How do you hold a protein by a patch of small hydrophobic side chains with charges around its edge? Valine, alanine and proline offer little surface apiece, while the nearby arginines, aspartates and exposed backbone need polar partners if they are to give up their water. That is the problem posed by our target, a HEAT-like repeat family protein from Lysobacter antibioticus. Nothing here is measured: structures and binding effects alike are computational predictions.

Here is the target: MGPFRDGWTKQDVEAAIARGLPEELLYVPIVIGMDPPDCGWAEAICLSLAGHPDFNVRGNAVLGLGHLARTCRRLDLVAAVPAIAAALRDDNAHVRGQADNAADDLLHYLGVRVPGHVP

And here is our starting binder, a nanobody of 123 residues: QVQLVETGGGLVQAGGSLRLSCVASGGTVISYIMGWFRQAPGKERDFVAGITGDDGDTYYQDSVKGRFTISRDNAKNTVYLQMNSLKPEDTAVYYCKAVKGIGKGSGKIYSVWGRGTLVTVSS

Structure prediction before any mutation:
């Protein structure tokens, strides 16, 4: 888990975001999606990072939204669905794969089908 | 800063229809992802339907799919929710929401709520 291997706090995540290094940022959506201390906070971070120029960061941000569907059982679906739908059409294959996994989670846990998703 | 006003709520019998309107001012609806949420008494505000700004793709909560239709009239700067085959379970205050800034790197997500319109479906 990179900089979060030995545990982490919200402050550690916010500091990593402030540094803005892609090699740290790509871990942020993974750890906050799997164990969100605050669901609204975690979702906002994933939504913000979902458009990041680095494909590992934005792909993992999209996967993180899928994790939050499972771990929070709620999302701002007006925002989250279009973010995943755009990622399903991403130029990068890793991002498209992460988007497919996230769309599966939204359908399974939240009962919403993302446009362009083939379950 | 955009402002949203919902209208069209009221009392309707089960099986009936209503059309909700969300009129935007201070911004254009095509610049936002627009959506409808609803809040029943004692419940959290739940997603109903959304429409994207660019492609106009629509998406729905499973419980309303096939019965509700979200649409947009850019000339009137208005988003609609057509509600058919209404059930007592659809009784709620319906809120319009506008969102932008999604997928802008580390950019800020901006969102605004309307004040809501009450829909009551009697059995």
């Amino acid at each position: 888990m990179g900089p979060f291997r030995d545990g982490w706090t919200k402050q550690d995540v916010e500091a990593a975001i402030a540094r803005g290094l892609p090699e740290e940022l790509l871990y942020v959506p993974i750890v906050i999606g799997m164990d969100p201390p605050d669901c609204g906070w975690a979702e906002a971070i994933c939504l913000s990072l979902a458009g990041h120029p680095d494909f590992n960061v934005r792909g993992n941000a999209v996967l993180g939204l899928g994790h939050l569907a499972r771990t929070c059982r709620r999302l701002d679906l007006v925002a989250a669905v279009p973010a995943i739908a755009a990622a399903l059409r991403d130029d990068n294959a890793h991002v498209r794969g992460q988007a497919d996994n996230a769309a599966d989670d939204l359908l399974h846990y939240l009962g919403v089908r993302v446009p362009g998703h083939v379950p | 800063q955009v402002q949203l006003v919902e209208t069209g709520g009221g009392l309707v019998q089960a099986g009936g229809s209503l059309r909700l309107s969300c009129v935007a001012s201070g911004g254009t609806v095509i610049s936002y992802i627009m959506g409808w949420f609803r809040q029943a008494p004692g419940k959290e505000r739940d997603f109903v339907a959304g429409i994207t700004g660019d492609d106009g793709d629509t998406y729905y909560q499973d419980s309303v799919k096939g019965r509700f239709t979200i649409s947009r009239d850019n000339a009137k700067n208005t988003v609609y929710l057509q509600m058919n085959s209404l059930k007592p379970e659809d009784t709620a205050v319906y809120y319009c929401k506008a969102v932008k800034g999604i997928g802008k790197g580390s950019g800020k997500i901006y969102s605004v709520w309307g004040r809501g319109t009450l829909v009551t479906v009697s059995s």

We number each chain sequentially, without an antibody numbering scheme. In the starting model, binder residues I33, F37, F47 and Y59 gather around the target's V78. At the edges, the binder's E44 and D46 pair with target R74, its K97 with target D76, and its D55 with target R89. The CDR3 loop reaches across to the target's L47 and S48. Each mutant is made from the best design so far, which we call the parent, and is compared with it.

## Mutant 1: Y59D/I102L

Against the target, Y59D/I102L is predicted to perform far worse than the parent. In CDR2, Y59 lies against target V78, V81, P82 and P115 and hydrogen bonds to the V78 backbone. In CDR3, I102 covers target A79 and A83. The mutant cannot be placed reliably. Putting a carboxylate on a hydrophobic patch is a plausible cause, but we cannot separate the two edits, and we keep neither.

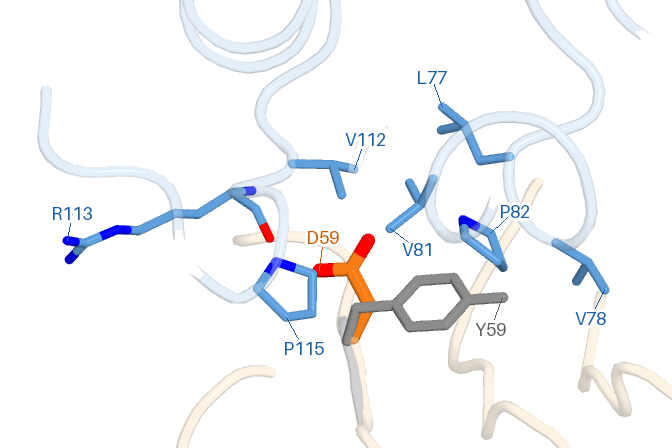
Y59D is overlaid on the parent's pose near target V78, V81, P82 and P115, with the old side chain gray, the new one orange and target residues blue. These views use one predicted model apiece and draw its polar contacts as dashes; the text counts only contacts that most of the models share.

## Mutant 2: Y59F/I109F

For Y59F/I109F, computed affinity shows no real departure from the parent, which stays. F59 loses the hydrogen bond but keeps the ring's contacts and adds target V112, while F109 rests on target L47 as isoleucine does. Elsewhere, CDR3 gains some packing, loses a hydrogen bond and brings its K104 near target R58. These gains and losses may cancel.

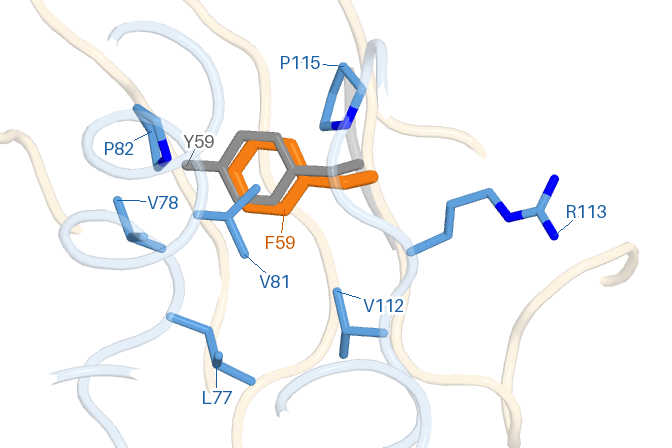
Y59F is shown among target V78, V81, P82, V112 and P115.

## Mutant 3: Y59W

Modeling suggests that with Y59W the binder gains a great deal of affinity. Tryptophan keeps tyrosine's packing partners, adds target V112, and moves the hydrogen bond from the backbone of target V78 to that of L77. Phenylalanine also reaches V112, so the broader ring or the new bond seems the likelier explanation. Although binder T52 and G105 each lose a contact, this becomes our parent.

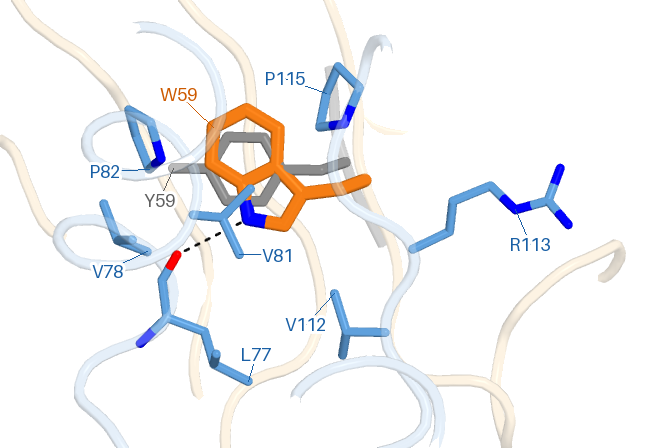
Y59W is shown with target L77, V78, V81, P82, V112 and P115.

## Mutant 4: I30F/T58P

With I30F/T58P on the binder, predicted affinity falls far below the parent's. I30 in CDR1 has no lasting contact, and T58 only grazes target P115, so direct contacts do not explain why no convincing complex emerges. Proline might distort the backbone next to binder W59. Both edits are dropped.

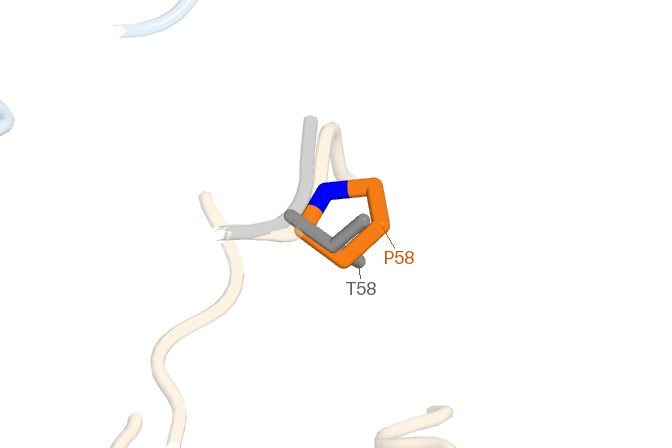
T58P is shown with no target residue close enough to draw.

## Mutant 5: G35P/D57W

Now the binder carries G35P/D57W, and its modeled grip loosens sharply. In the parent, G35 just brushes target V78, and D57 lies against target P115. The mutant has no dependable pose. Proline could disturb the strand, or tryptophan could crowd its neighbors, and we cannot tell which. The parent stands.

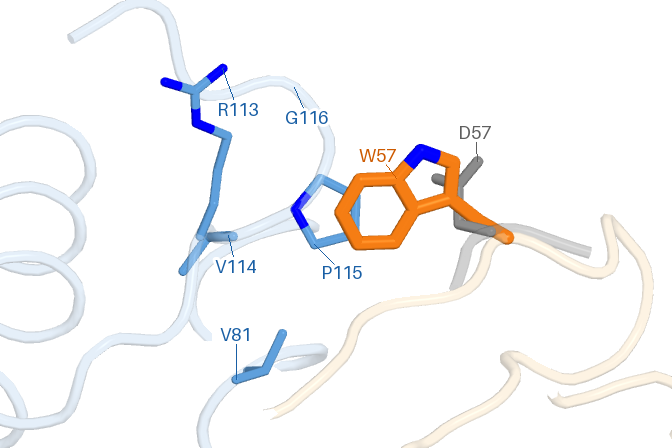
D57W is laid onto the parent's pose near target V81, R113 and P115.

## Mutant 6: G35I

The G35I mutant is expected to bind far less tightly than the parent, and we set it aside. Here a single edit is enough to leave the binding mode unresolved. Glycine, with no side chain, sits at the very edge of target V78. I infer that a branched side chain takes up room that V78 or the surrounding binder residues need.

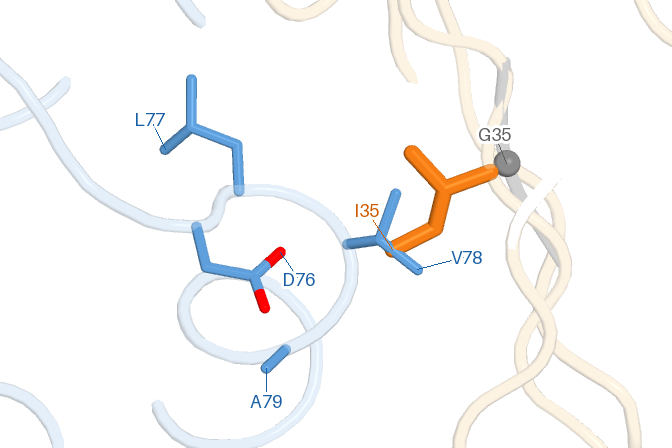
G35I is overlaid on the parent's pose beside target D76, L77, V78 and A79.

## Mutant 7: K97I/V99F

K97I/V99F performs far worse than the parent in the prediction. These CDR3 edits remove the salt bridge from K97 to target D76 and enlarge V99, which already touches target V78. Lost charge pairing and crowding are both reasonable suspects, but we have no trustworthy structure to inspect. Neither edit goes forward.

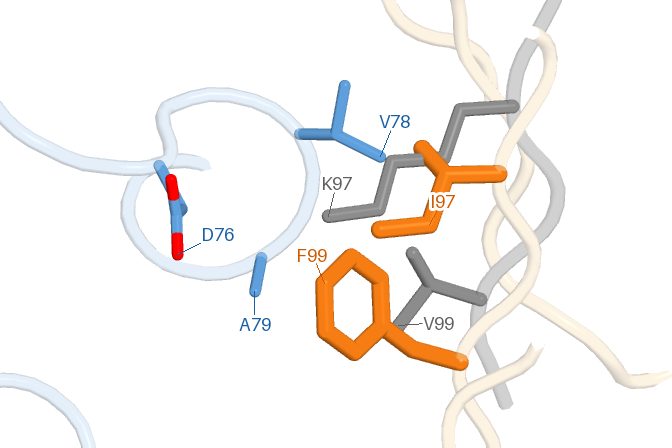
K97I/V99F is shown with target D76, V78 and A79.

## Mutant 8: D55R

For D55R, the affinity prediction is an improvement over the parent. The starting salt bridge between binder D55 and target R89 is absent in this parent, where D55 has no steady partner. The new arginine lies against R89, despite their like charges. Arginines can stack, and that packing may outweigh repulsion where water screens the charges. We carry R55 forward.

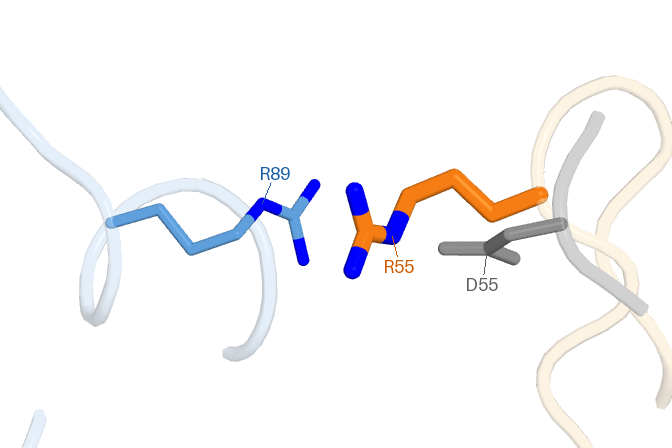
D55R is shown beside target R89.

## Mutant 9: V99P/G105Q

Modeling suggests that upon V99P/G105Q the binder loses much of its affinity. In the parent, V99 contacts target V78 and G105 skims target G51, whereas the mutant finds no well-defined position. Adding a proline and removing a glycine both restrict the backbone, so either could upset the shape of CDR3. We keep the parent.

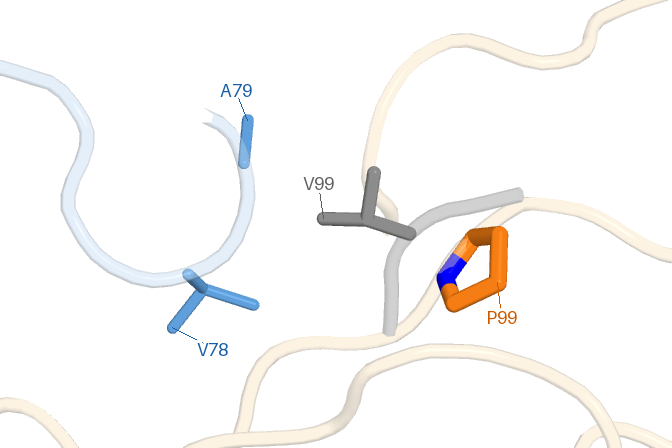
V99P is laid onto the parent's pose next to target V78 and A79.

## Mutant 10: I33N/S106G

With I33N/S106G, computed affinity rises relative to the parent. I33 touches target V78 and P82, while N33 keeps only P82. S106 has no stable contact, while G106 makes a backbone hydrogen bond to target S48. Meanwhile, binder V99 picks up target A79, and binder W59 lets go of target V78. Glycine's flexibility may help the loop settle, but neither edit is tested alone. Both enter the parent.

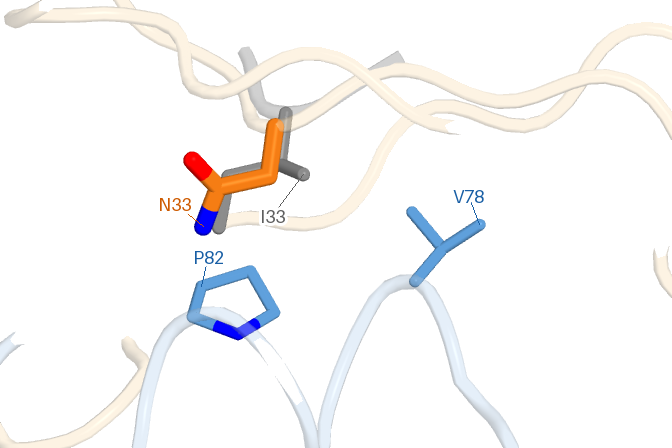
I33N is shown with target V78 and P82.

## Mutant 11: N33L/K97D

Alter the binder by N33L/K97D, and its predicted grip becomes far weaker. The parent's N33 rests on target P82, and its K97 pairs with target D76. No reliable complex is found for the mutant. Aspartate facing aspartate would be expected to repel, though the leucine may also contribute. We discard the pair.

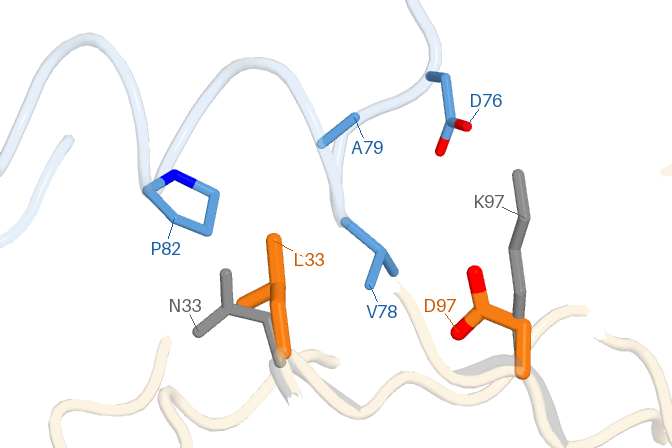
N33L/K97D is overlaid on the parent's pose with target D76, V78, A79 and P82.

## Mutant 12: I102T

The I102T mutant is predicted to bind about as tightly as the parent. The smaller, more polar threonine keeps target A79 but loses A83, and the hydrogen bond to target S48 passes from binder G106 to G107. Covering both alanines therefore seems dispensable. With no clear gain, the parent is unchanged.

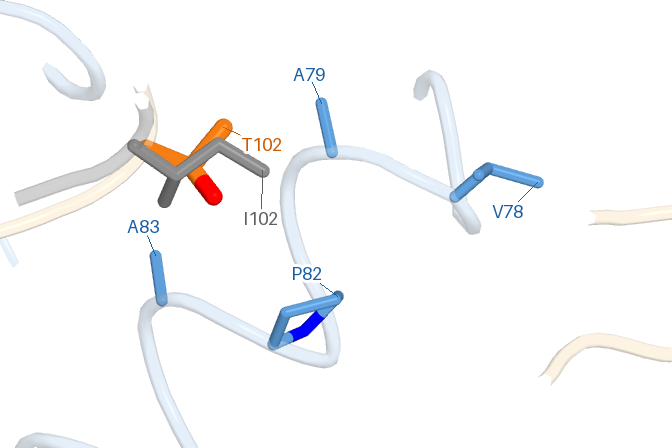
I102T is shown near target V78, A79, P82 and A83.

## Mutant 13: D57S/G106P

For D57S/G106P, modeled affinity is essentially level with the parent's. S57 still meets target P115. P106 gives up glycine's hydrogen bond and only grazes target I17 and S48. However, binder G103 and G105 now bond to the backbones of target L47 and S48, and binder D54 pairs with target R89. The interface appears to compensate, and the edits are not adopted.

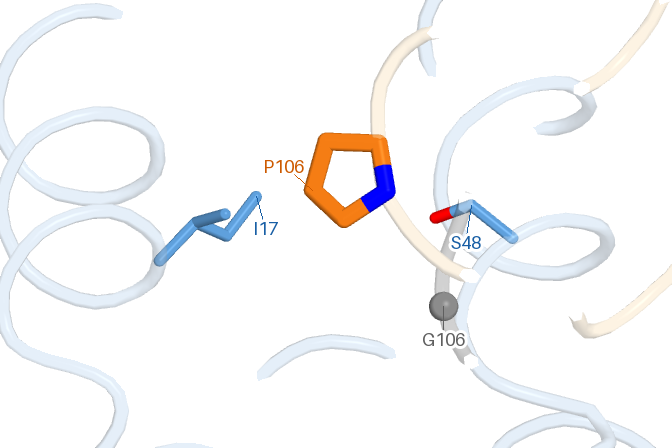
G106P is shown near target I17 and S48, with the parent laid onto the mutant's pose.

## Mutant 14: G35Q

Modeling suggests that G35Q costs the binder a great deal of affinity. Glycine's glancing contact with target V78 gives way to a complex that cannot be modeled with confidence. Polar glutamine fares like hydrophobic isoleucine, which points to size as the trouble. G35 stays.

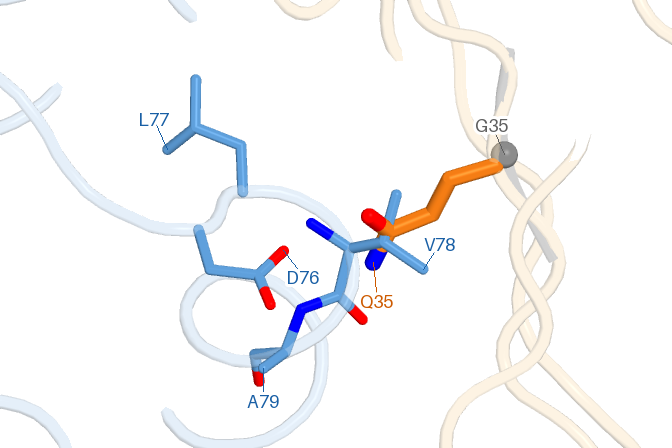
G35Q is laid onto the parent's pose beside target D76, L77, V78 and A79.

## Mutant 15: W59Y/I102V

With W59Y/I102V, predicted affinity increases over the parent's, and both edits are kept. The returning tyrosine loses target P82 but holds V81, V112 and P115. Notice that it bonds to the target's L77 backbone, as tryptophan does, whereas our original tyrosine bonds to V78. V102 still covers target A79 and A83. Binder K97 and K104 gain packing against target D76 and R58, respectively, while binder G106 loses its hydrogen bond.

How does this square with mutant 3? Perhaps the L77 bond matters more than ring size, and the altered surroundings now let tyrosine make it. But valine arrives at the same time, so neither edit can claim the credit.

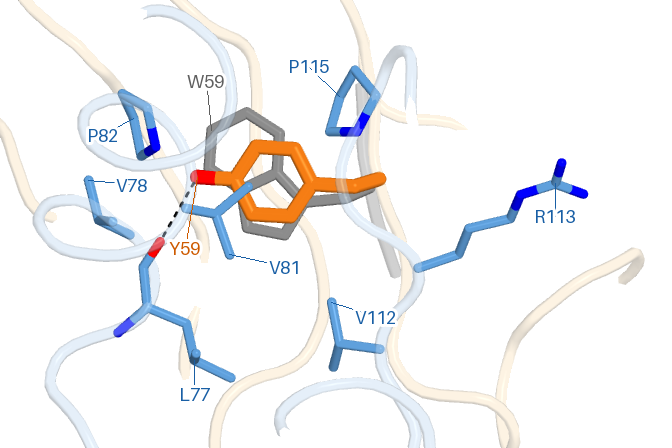
W59Y is shown with target L77, V78, V81, P82, V112 and P115.

## Mutant 16: N33L/Y59L

The binder is altered by N33L/Y59L, and its computed hold slackens greatly, leaving no credible pose. Leucine at 59 offers neither the hydrogen bond to target L77 nor a flat ring for V81, V112 and P115. Yet N33L, beside target P82, now features in two large losses and may share the blame. We keep neither.

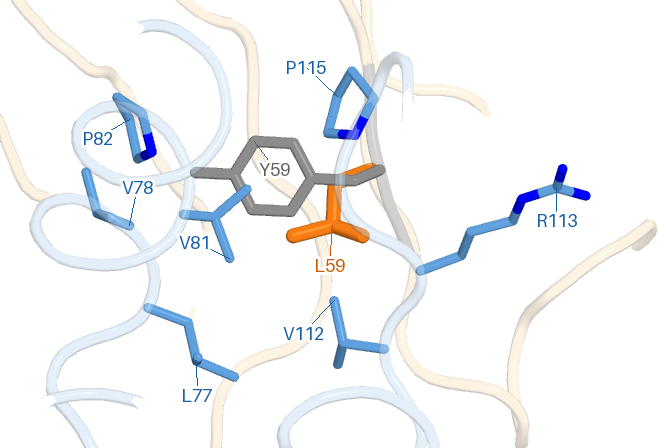
Y59L is overlaid on the parent's pose near target L77, V81, V112 and P115.

## Mutant 17: K104Y

The K104Y mutant is expected to bind about as tightly as the parent. K104 forms a salt bridge with target D91 but also lies against the positive R58. Tyrosine removes both the attraction and the repulsion, and rests against target H52, P53 and R58. It looks like an even trade, and the parent stays.

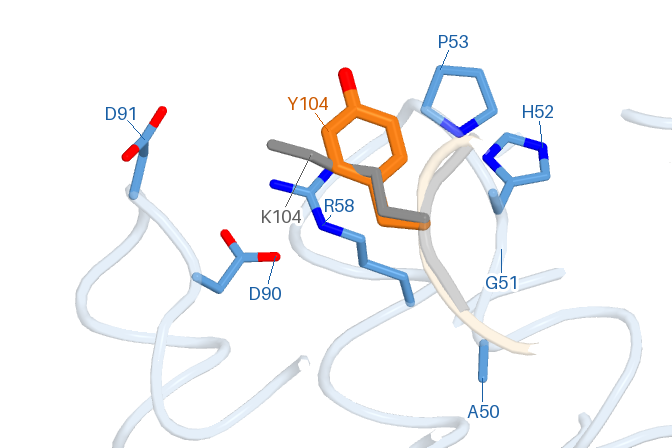
K104Y is shown with target H52, P53, R58 and D91.

## What this target wants

The best design overall is mutant 15, predicted to bind far better than the start. With tyrosine back at 59, its net changes are I33N/D55R/I102V/S106G.

Here is its sequence: QVQLVETGGGLVQAGGSLRLSCVASGGTVISYNMGWFRQAPGKERDFVAGITGDRGDTYYQDSVKGRFTISRDNAKNTVYLQMNSLKPEDTAVYYCKAVKGVGKGGGKIYSVWGRGTLVTVSS

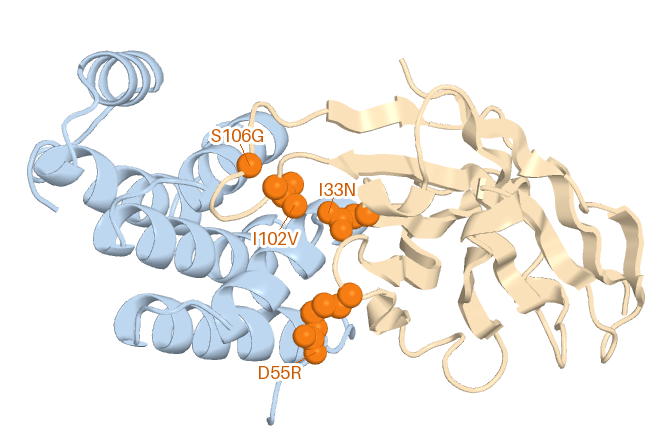
The final complex shows the target in pale blue and the binder in pale orange, with side chains that differ from the start as orange spheres.

At the center, the predictions favor a close hydrophobic fit around target V78, supplied by binder F37, F47 and V99, with glycine at 35 apparently leaving room. At binder position 59 they favor an aromatic ring that covers target V81, V112 and P115 and donates a hydrogen bond to the L77 backbone. Tryptophan or tyrosine can serve, depending on the surrounding sequence.

Around that center, the favored models pair binder K97 with target D76, and binder E44 and D46 with target R74, although no mutant tests the framework contacts. Arginine at binder position 55 is favored beside target R89, so like charges alone are no reason to reject an edit. The binder's N33 and G106 are favored as a pair. There is more latitude at its positions 57, 102, 104 and 109, and CDR3 can reach target S48 through several different glycines.

What the predictions argue against most clearly is bulk at binder position 35. More tentatively, because these edits come in pairs, they advise against losing the ring at 59 or the positive charge at 97, against leucine at 33 or phenylalanine at 99, and against proline at 35, 58 or 99.